The target is a NUDIX domain-containing protein from the Terrabacteria group.

Target sequence: MNSWDFCLGRSVYVADYIKEVREKVGSMPLVVSVAGCLILDDQNRVLLQHRTDNQYWSHPGGAVEVGESVEDTVRREVFEETGLRVIELQLFHIYSGDSQHYIYPNGDEVYFVNVIYICTNYEGTPAADELETKDVQFFDLESLPPMTSNNRTILEDFKKQGGIDE

Starting binder: GISPEERAEYQALIDPYQLFIDAAALALRTGKLDGREKVQVQQFGDFYAALEPDAQEVLLERLRAVAAQ

Predicted starting complex, target first:
């Protein structure tokens, strides 16, 4: 049952540790830490990825694993999903509370603590991971592809706060 | 229309999300949305919007059938 990414904006992945917790505690609501990154190029376009056979795109990111800092999570997920090596990260916002309430198709329930970073200093050329990622592209902030409402809100919040210097 | 083969493929794509369909149907029948139902209806909407048009039609047929109970 690996289609959960579809419902959670595609960048959020259920880590093996969460599966193990579920086996021990059942369906009770969990608080789960996740982290993601808005990667911008020199034209102020954002890097998005397409991980499923549906039309939805998302920023890179995933669940924090046991022993990682949130920055470690971002560096790992960005590299795994896009091939880019993050040099510097700037904290953008932490999303939590009712807006991060998700119920998986199987009925499992989570509240995410979702830590979002901005990155404009990285190395490499983005490439899709053929195993998990169908496509990776930079998009103009004014011409975003289909995204879940929650993921689009993150980009709208970024735009409202002035974004990164032009 | 949708051929029987295409319909079967769309049904298989939709089947894992039956709980979202059930929640949306319950909300339609009762005219009420509590906290959990609001989350599930939003997620149904996201699932719906990500499907191609023919799959969307099959999903709505299933939703209507469940809601008519």
């Amino acid at each position: 049952m690996n289609s959960w990414d579809f419902c959670l904006g595609r960048s959020v992945y259920v880590a093996d540790y969460i599966k193990e917790v579920r086996e021990k505690v059942g369906s009770m609501p969990l608080v789960v830490s996740v982290a993601g990154c808005l990667i911008l190029d020199d034209q102020n376009r954002v890097l998005l990825q397409h991980r499923t056979d549906n039309q939805y795109w998302s920023h890179p990111g995933g669940a924090v694993e046991v022993g990682e800092s949130v920055e470690d999570t971002v560096r790992r997920e960005v590299f795994e999903e896009t091939g880019l090596r993050v040099i510097e990260l700037q904290l953008f916002h932490i999303y939590s509370g009712d807006s991060q309430h998700y119920i998986y198709p199987n009925g499992d329930e989570v509240y995410f603590v979702n830590v979002i970073y901005i990155c404009t200093n990285y190395e490499g050329t983005p490439a899709a991971d053929e195993l998990e990622t169908k496509d990776v592209q930079f998009f103009d902030l004014e011409s975003l592809p289909p995204m879940t409402s929650n993921n689009r809100t993150i980009l709208e919040d970024f735009k409202k706060q002035g974004g990164i210097d032009e | 229309g949708i051929s029987p083969e295409e319909r079967a493929e769309y049904q298989a794509l939709i089947d894992p999300y039956q709980l979202f369909i059930d929640a949306a149907a319950l909300a339609l029948r009762t005219g009420k949305l509590d906290g959990r139902e609001k989350v599930q209806v939003q997620q149904f909407g996201d699932f719906y919007a990500a499907l191609e048009p023919d799959a969307q039609e099959v999903l709505l047929e299933r939703l209507r059938a469940v809601a008519a109970q």

Every structure and binding outcome here is a prediction from modelling, not a measurement.

The first mutant, Gln42Lys in binder helix 3, is predicted to come out about level with the reference, the best design so far. Gln42 hydrogen-bonds to target Ser149, while lysine reaches target Asn150 instead, and binder Tyr17 picks up target Ser3. One polar contact seems to replace another. The starting design remains the reference.

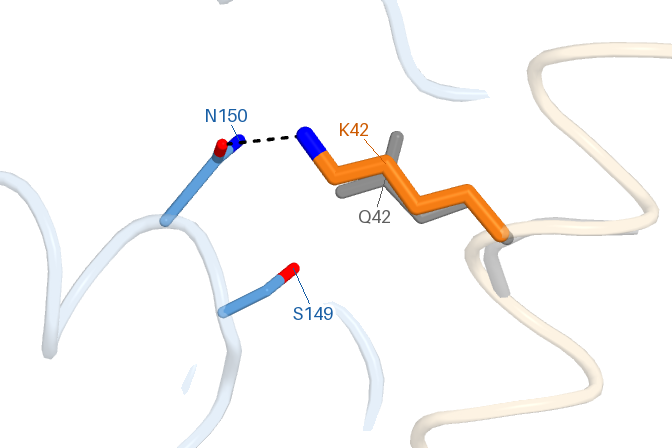
Gln42Lys near target Ser149 and Asn150, with the old side chain gray, the new one orange and target residues blue. The close-ups each come from a single predicted structure, whose polar contacts are dashed; only those that persist from model to model count as bonds in the text.

Arg36Tyr, also in helix 3, is expected to leave the binder less able to bind. Arginine lies against target Ile103 and forms a salt bridge with target Glu109. Tyrosine cannot supply that charge, which may be why the mutant has no reliable pose. Arg36 stays.

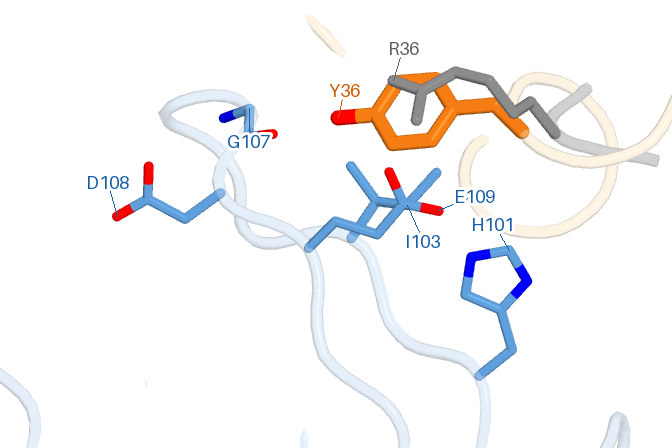
Arg36Tyr laid onto the reference pose, near target Ile103 and Glu109.

Predicted binding for Gln43Arg, further along helix 3, is far worse than for the reference. Glutamine rests on target Tyr102 and Ile103 and hydrogen-bonds to the Ile103 backbone. The mutant cannot be placed with confidence, suggesting that a longer, charged side chain fits poorly against this strand. Gln43 stays.

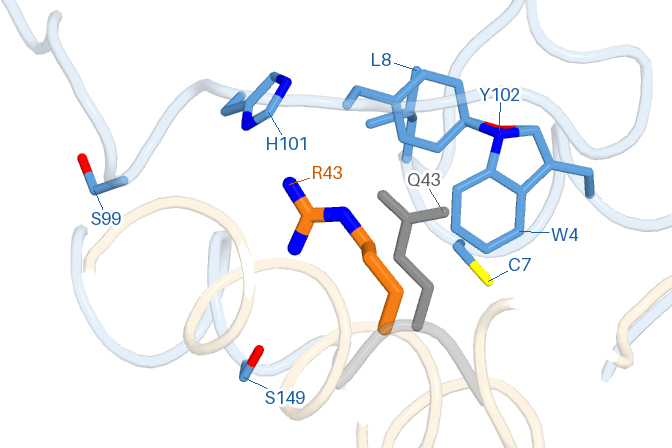
Gln43Arg with target residues including Cys7, His101 and Tyr102.

If Tyr17Met, in a binder loop, is tested, it is expected to fall far behind the reference. The tyrosine ring contacts target Phe6 and Pro105, and with methionine the pose becomes uncertain. A flexible chain probably cannot replace a flat ring against these cyclic side chains. The change is dropped.

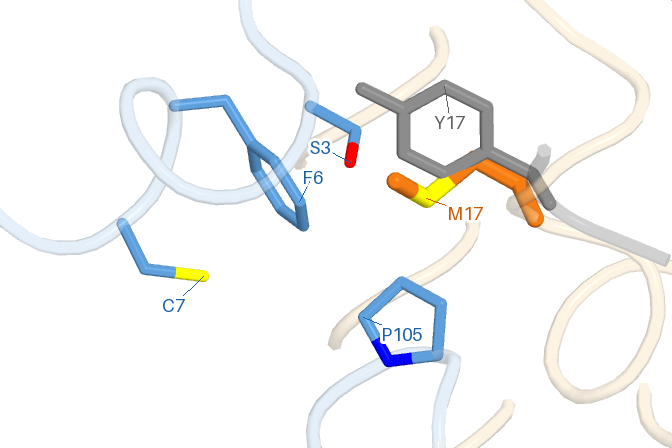
Tyr17Met with target Ser3, Phe6, Cys7 and Pro105.

Val39Thr, in helix 3, is predicted to leave the binder about as able to bind as before. Threonine resembles valine in shape, keeps its contacts with target His101, Tyr102 and Ile103, and adds a hydrogen bond to His101. That bond may only repay the cost of taking a hydroxyl out of water. Val39 stays.

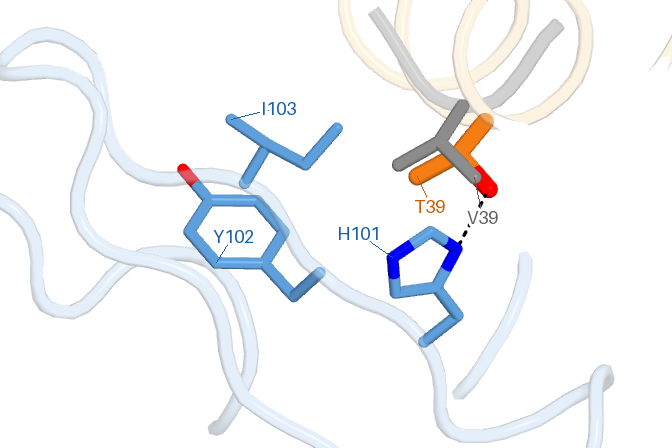
Val39Thr with target His101, Tyr102 and Ile103.

For Phe20Tyr, in helix 2, modelled binding is better than for the reference. The ring still sits on target Tyr104 and Pro105, and the added hydroxyl hydrogen-bonds to the backbone of target Ile103. The gain plausibly comes from adding a polar anchor without giving up packing. This mutant becomes the reference.

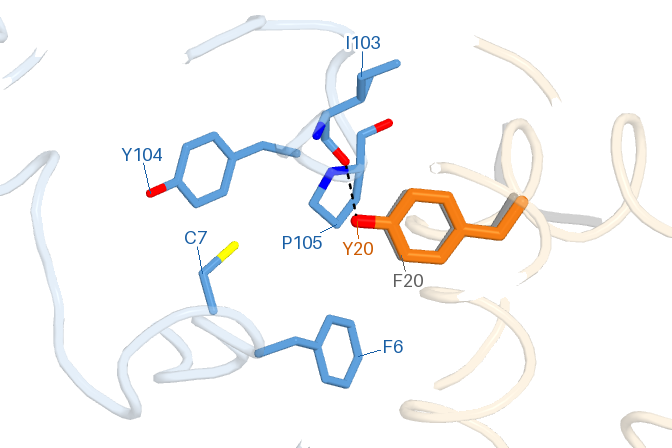
Phe20Tyr with target residues including Ile103, Tyr104 and Pro105.

Tyr20Gln, at the same position, is predicted to finish far behind the new reference. No dependable pose emerges. Glutamine can form hydrogen bonds but has no ring to lay on target Tyr104 and Pro105, so polarity alone seems insufficient. Tyr20 stays.

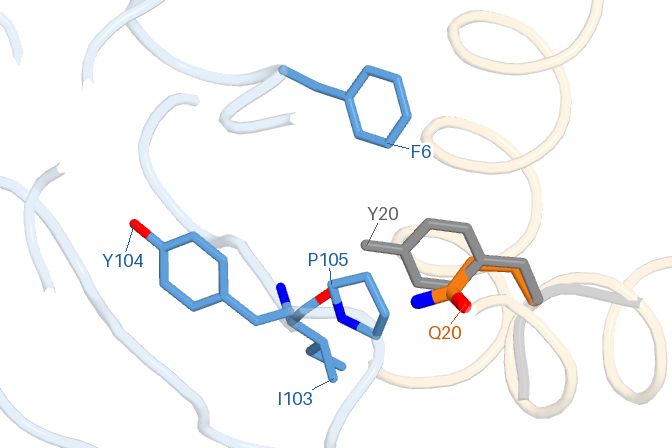
Tyr20Gln laid onto the reference pose, near target Phe6, Ile103, Tyr104 and Pro105.

Val66Glu, in helix 4, is expected to make the binder better able to bind. Neither side chain touches the target consistently. Elsewhere, binder Phe47 leaves target Phe6 and gains a backbone hydrogen bond to target Tyr56, binder Ala50 meets target Gln55, and binder Gln42 loses its bond to target Ser149. These indirect shifts do not clearly explain the gain. Glu66 joins Tyr20 in the reference.

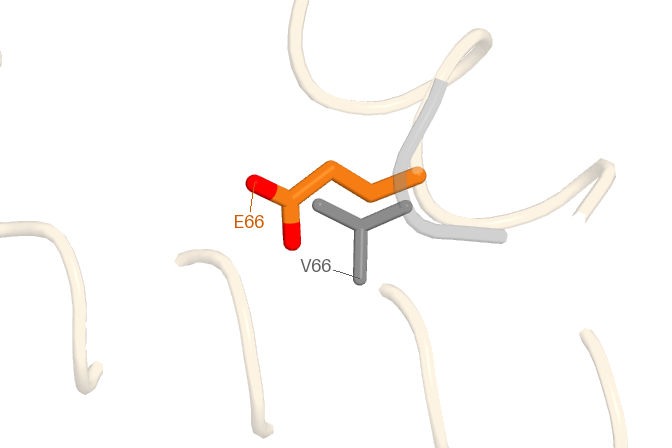
Val66Glu, with no target residue close enough to be drawn.

Computed binding for Asp46Tyr, in helix 3, is much worse than for the reference. Here aspartate touches target Tyr56, Thr148 and Ser149, hydrogen-bonding to both the backbone and side chain of Ser149. Tyrosine touches target Phe6 and Ser149 without those bonds, and the recently gained contacts of binder Phe47 and Ala50 disappear. A bulky ring appears to disrupt a site suited to a compact carboxylate. Asp46 stays.

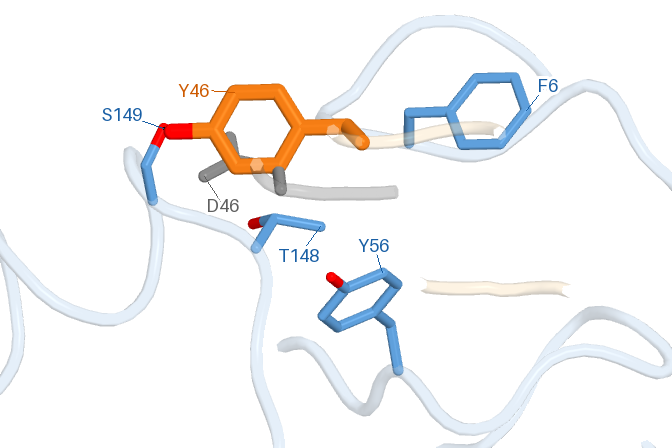
Asp46Tyr with target Phe6, Tyr56, Thr148 and Ser149.

Arg36Phe, in helix 3, is predicted to land far behind the reference. As with tyrosine, the model finds no trustworthy pose. Either ring could in principle cover target Ile103, but neither pairs with target Glu109, pointing again to the value of the salt bridge. Arg36 is kept.

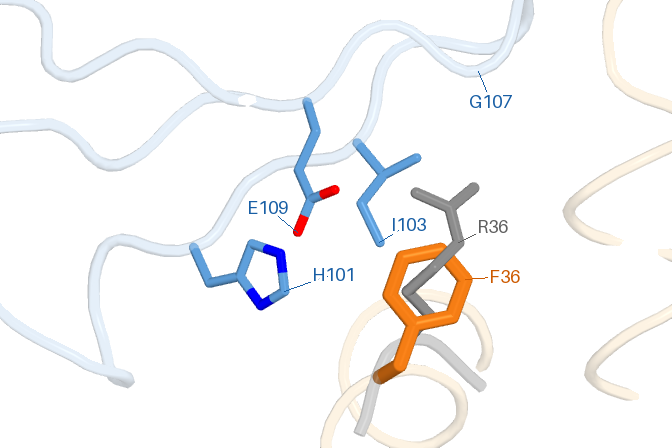
Arg36Phe with target His101, Ile103, Gly107 and Glu109.

Ala50Ser, in helix 3, is expected to reduce the binder's ability to bind. Alanine nestles against target Gln55 and Tyr56, whereas serine touches target Phe6 and Tyr56. Binder Phe47 returns to Phe6 and loses its backbone bond to Tyr56. The hydroxyl finds no hydrogen-bond partner on the target and may unsettle this end of the helix. Ala50 stays.

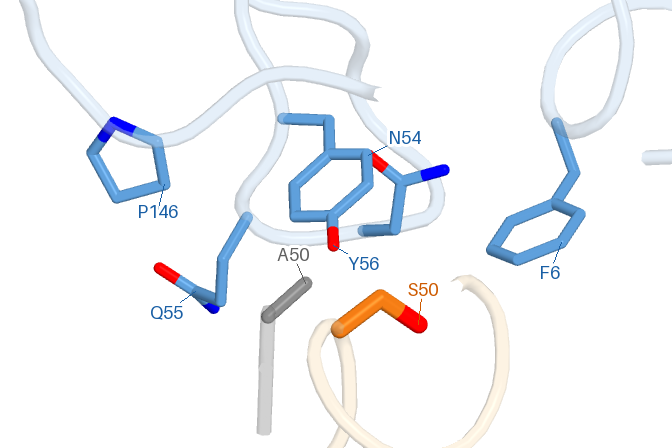
Ala50Ser with target residues including Phe6, Gln55 and Tyr56.

For Gln40Leu, in helix 3, predicted binding is better than for the reference. Both side chains lie against target Ile103, but leucine offers it a wholly nonpolar surface, which probably suits it better than an amide. The gain comes although binder Leu19 loses touch with target Asn106. Leu40 is carried forward with Tyr20 and Glu66.

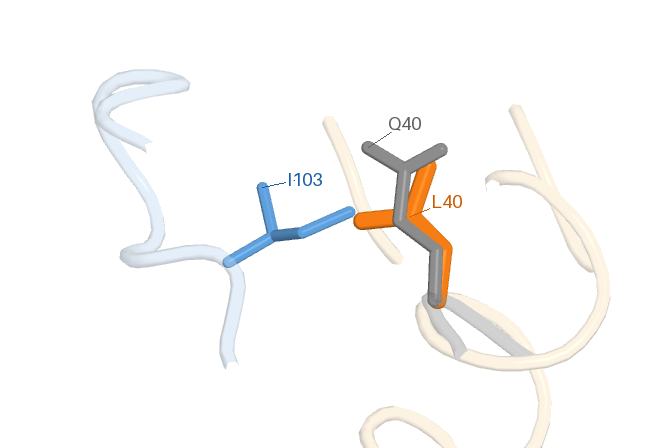
Gln40Leu beside target Ile103.

Ala49Gly, in helix 3, is predicted to come out roughly even with the reference. Alanine only grazes target Pro146, and glycine only brushes target Gln55 and Tyr56. The pose moves: among other exchanges, binder Tyr20 gains a hydrogen bond to target Tyr102, and a backbone bond to Tyr56 passes from binder Phe47 to Asp46. Gains and losses seem to cancel, and Ala49 stays.

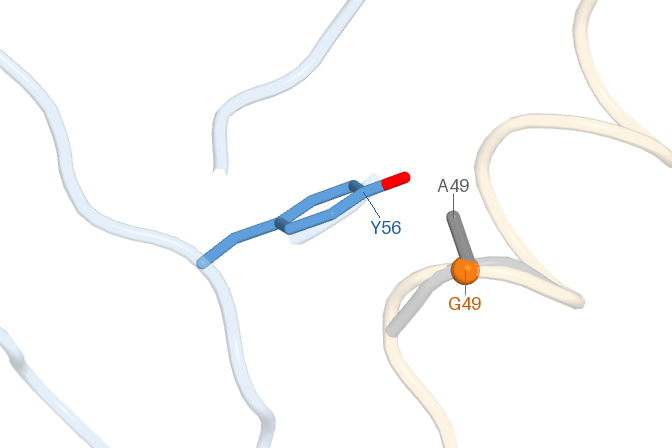
Ala49Gly near target Tyr56, with the old binder laid onto the new pose.

Gln43Lys, in helix 3, is expected to leave the binder far less able to bind. Glutamine's packing on target Tyr102 and bond to the target Ile103 backbone give way to glancing contacts. The binder shifts, and its Asp46 gains a backbone bond to target Tyr56 but loses target Thr148 and its bonds to target Ser149. Like arginine, lysine seems too long or too charged to replace the amide. Gln43 is kept.

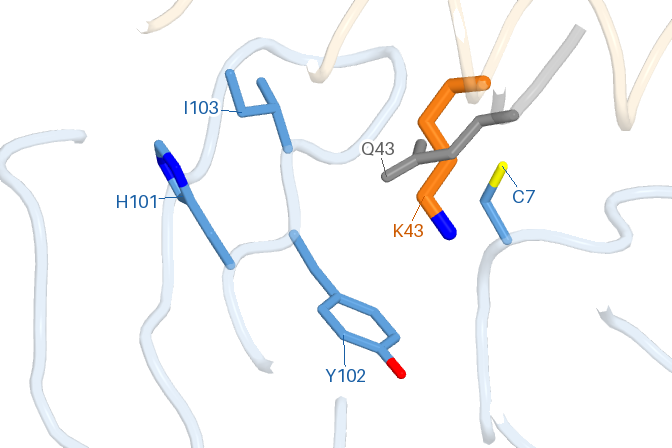
Gln43Lys with target Cys7, His101, Tyr102 and Ile103.

Modelled binding for Tyr17Ala, in the binder loop, is far worse than for the reference. Tyrosine covers target Pro105, while alanine makes no lasting contact. New contacts from binder Gln43 to target Ile103, and from binder Ala50 to target Asn54 and Gln55, do not compensate. Together with methionine, this suggests that the ring matters. Tyr17 stays.

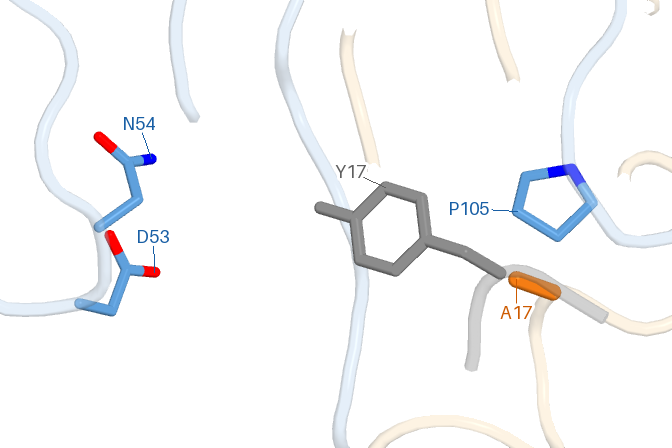
Tyr17Ala with target Asp53, Asn54 and Pro105.

If Ala49Tyr, in helix 3, is tested, it is expected to be about on a par with the reference. Alanine's faint contact with target Pro146 goes, and tyrosine makes no persistent one. With glycine also tolerated, this side chain appears to contribute little. The reference is unchanged.

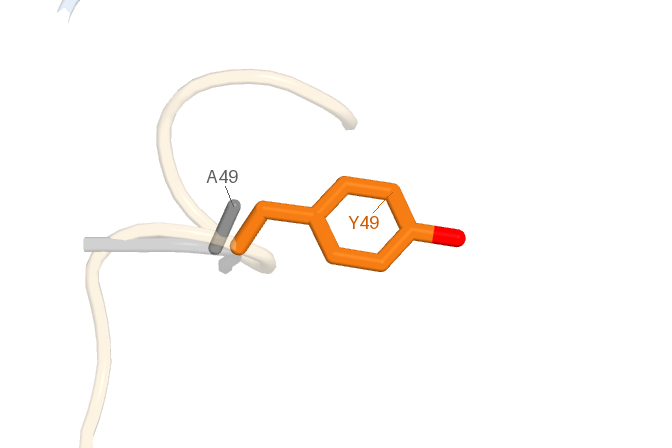
Ala49Tyr, with no target residue close enough to be drawn.

Tyr20Phe, restoring the original residue in helix 2, is predicted to leave the binder less able to bind. Phenylalanine keeps target Pro105 but loses both the contact with target Tyr104 and the bond to the target Ile103 backbone. This supports a role for the hydroxyl, perhaps partly in positioning the ring. Tyr20 stays.

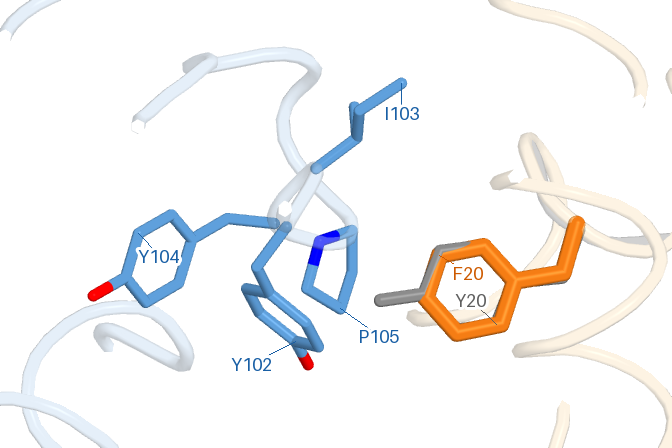
Tyr20Phe with target Tyr102, Ile103, Tyr104 and Pro105.

The best design overall carries Phe20Tyr, Gln40Leu and Val66Glu. It is predicted to bind far better than the starting design, and its interface is modelled with confidence.

Final binder: GISPEERAEYQALIDPYQLYIDAAALALRTGKLDGREKVLVQQFGDFYAALEPDAQEVLLERLRAEAAQ

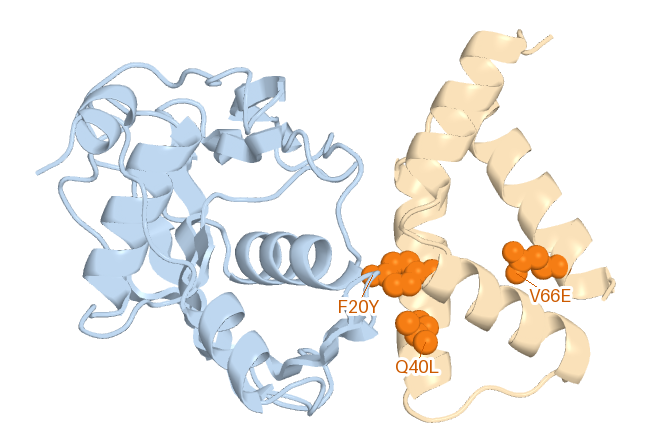
The whole final complex, with the target pale blue, the binder pale orange and side chains that differ from the start as orange spheres.

The predictions favor a binder that covers the target from His101 to Pro105 while hydrogen-bonding to the Ile103 backbone. That calls for a ring at binder position 17 against target Pro105, tyrosine at 20 for both packing and the backbone bond, and glutamine's neutral amide at 43. Target Ile103 also prefers nonpolar leucine to glutamine at binder position 40, with valine or threonine alongside at 39.

On either side, the models favor arginine at binder position 36 to pair with target Glu109, aspartate at 46 to bond with target Ser149, and alanine at 50 against target Gln55 and Tyr56. Glutamate at 66 is favored without direct contact, while positions 42 and 49 accept the changes tried. The predictions argue against losing the rings at 17 or 20, putting aromatics at 36 or 46, placing long positive side chains at 43, or adding a hydroxyl at 50.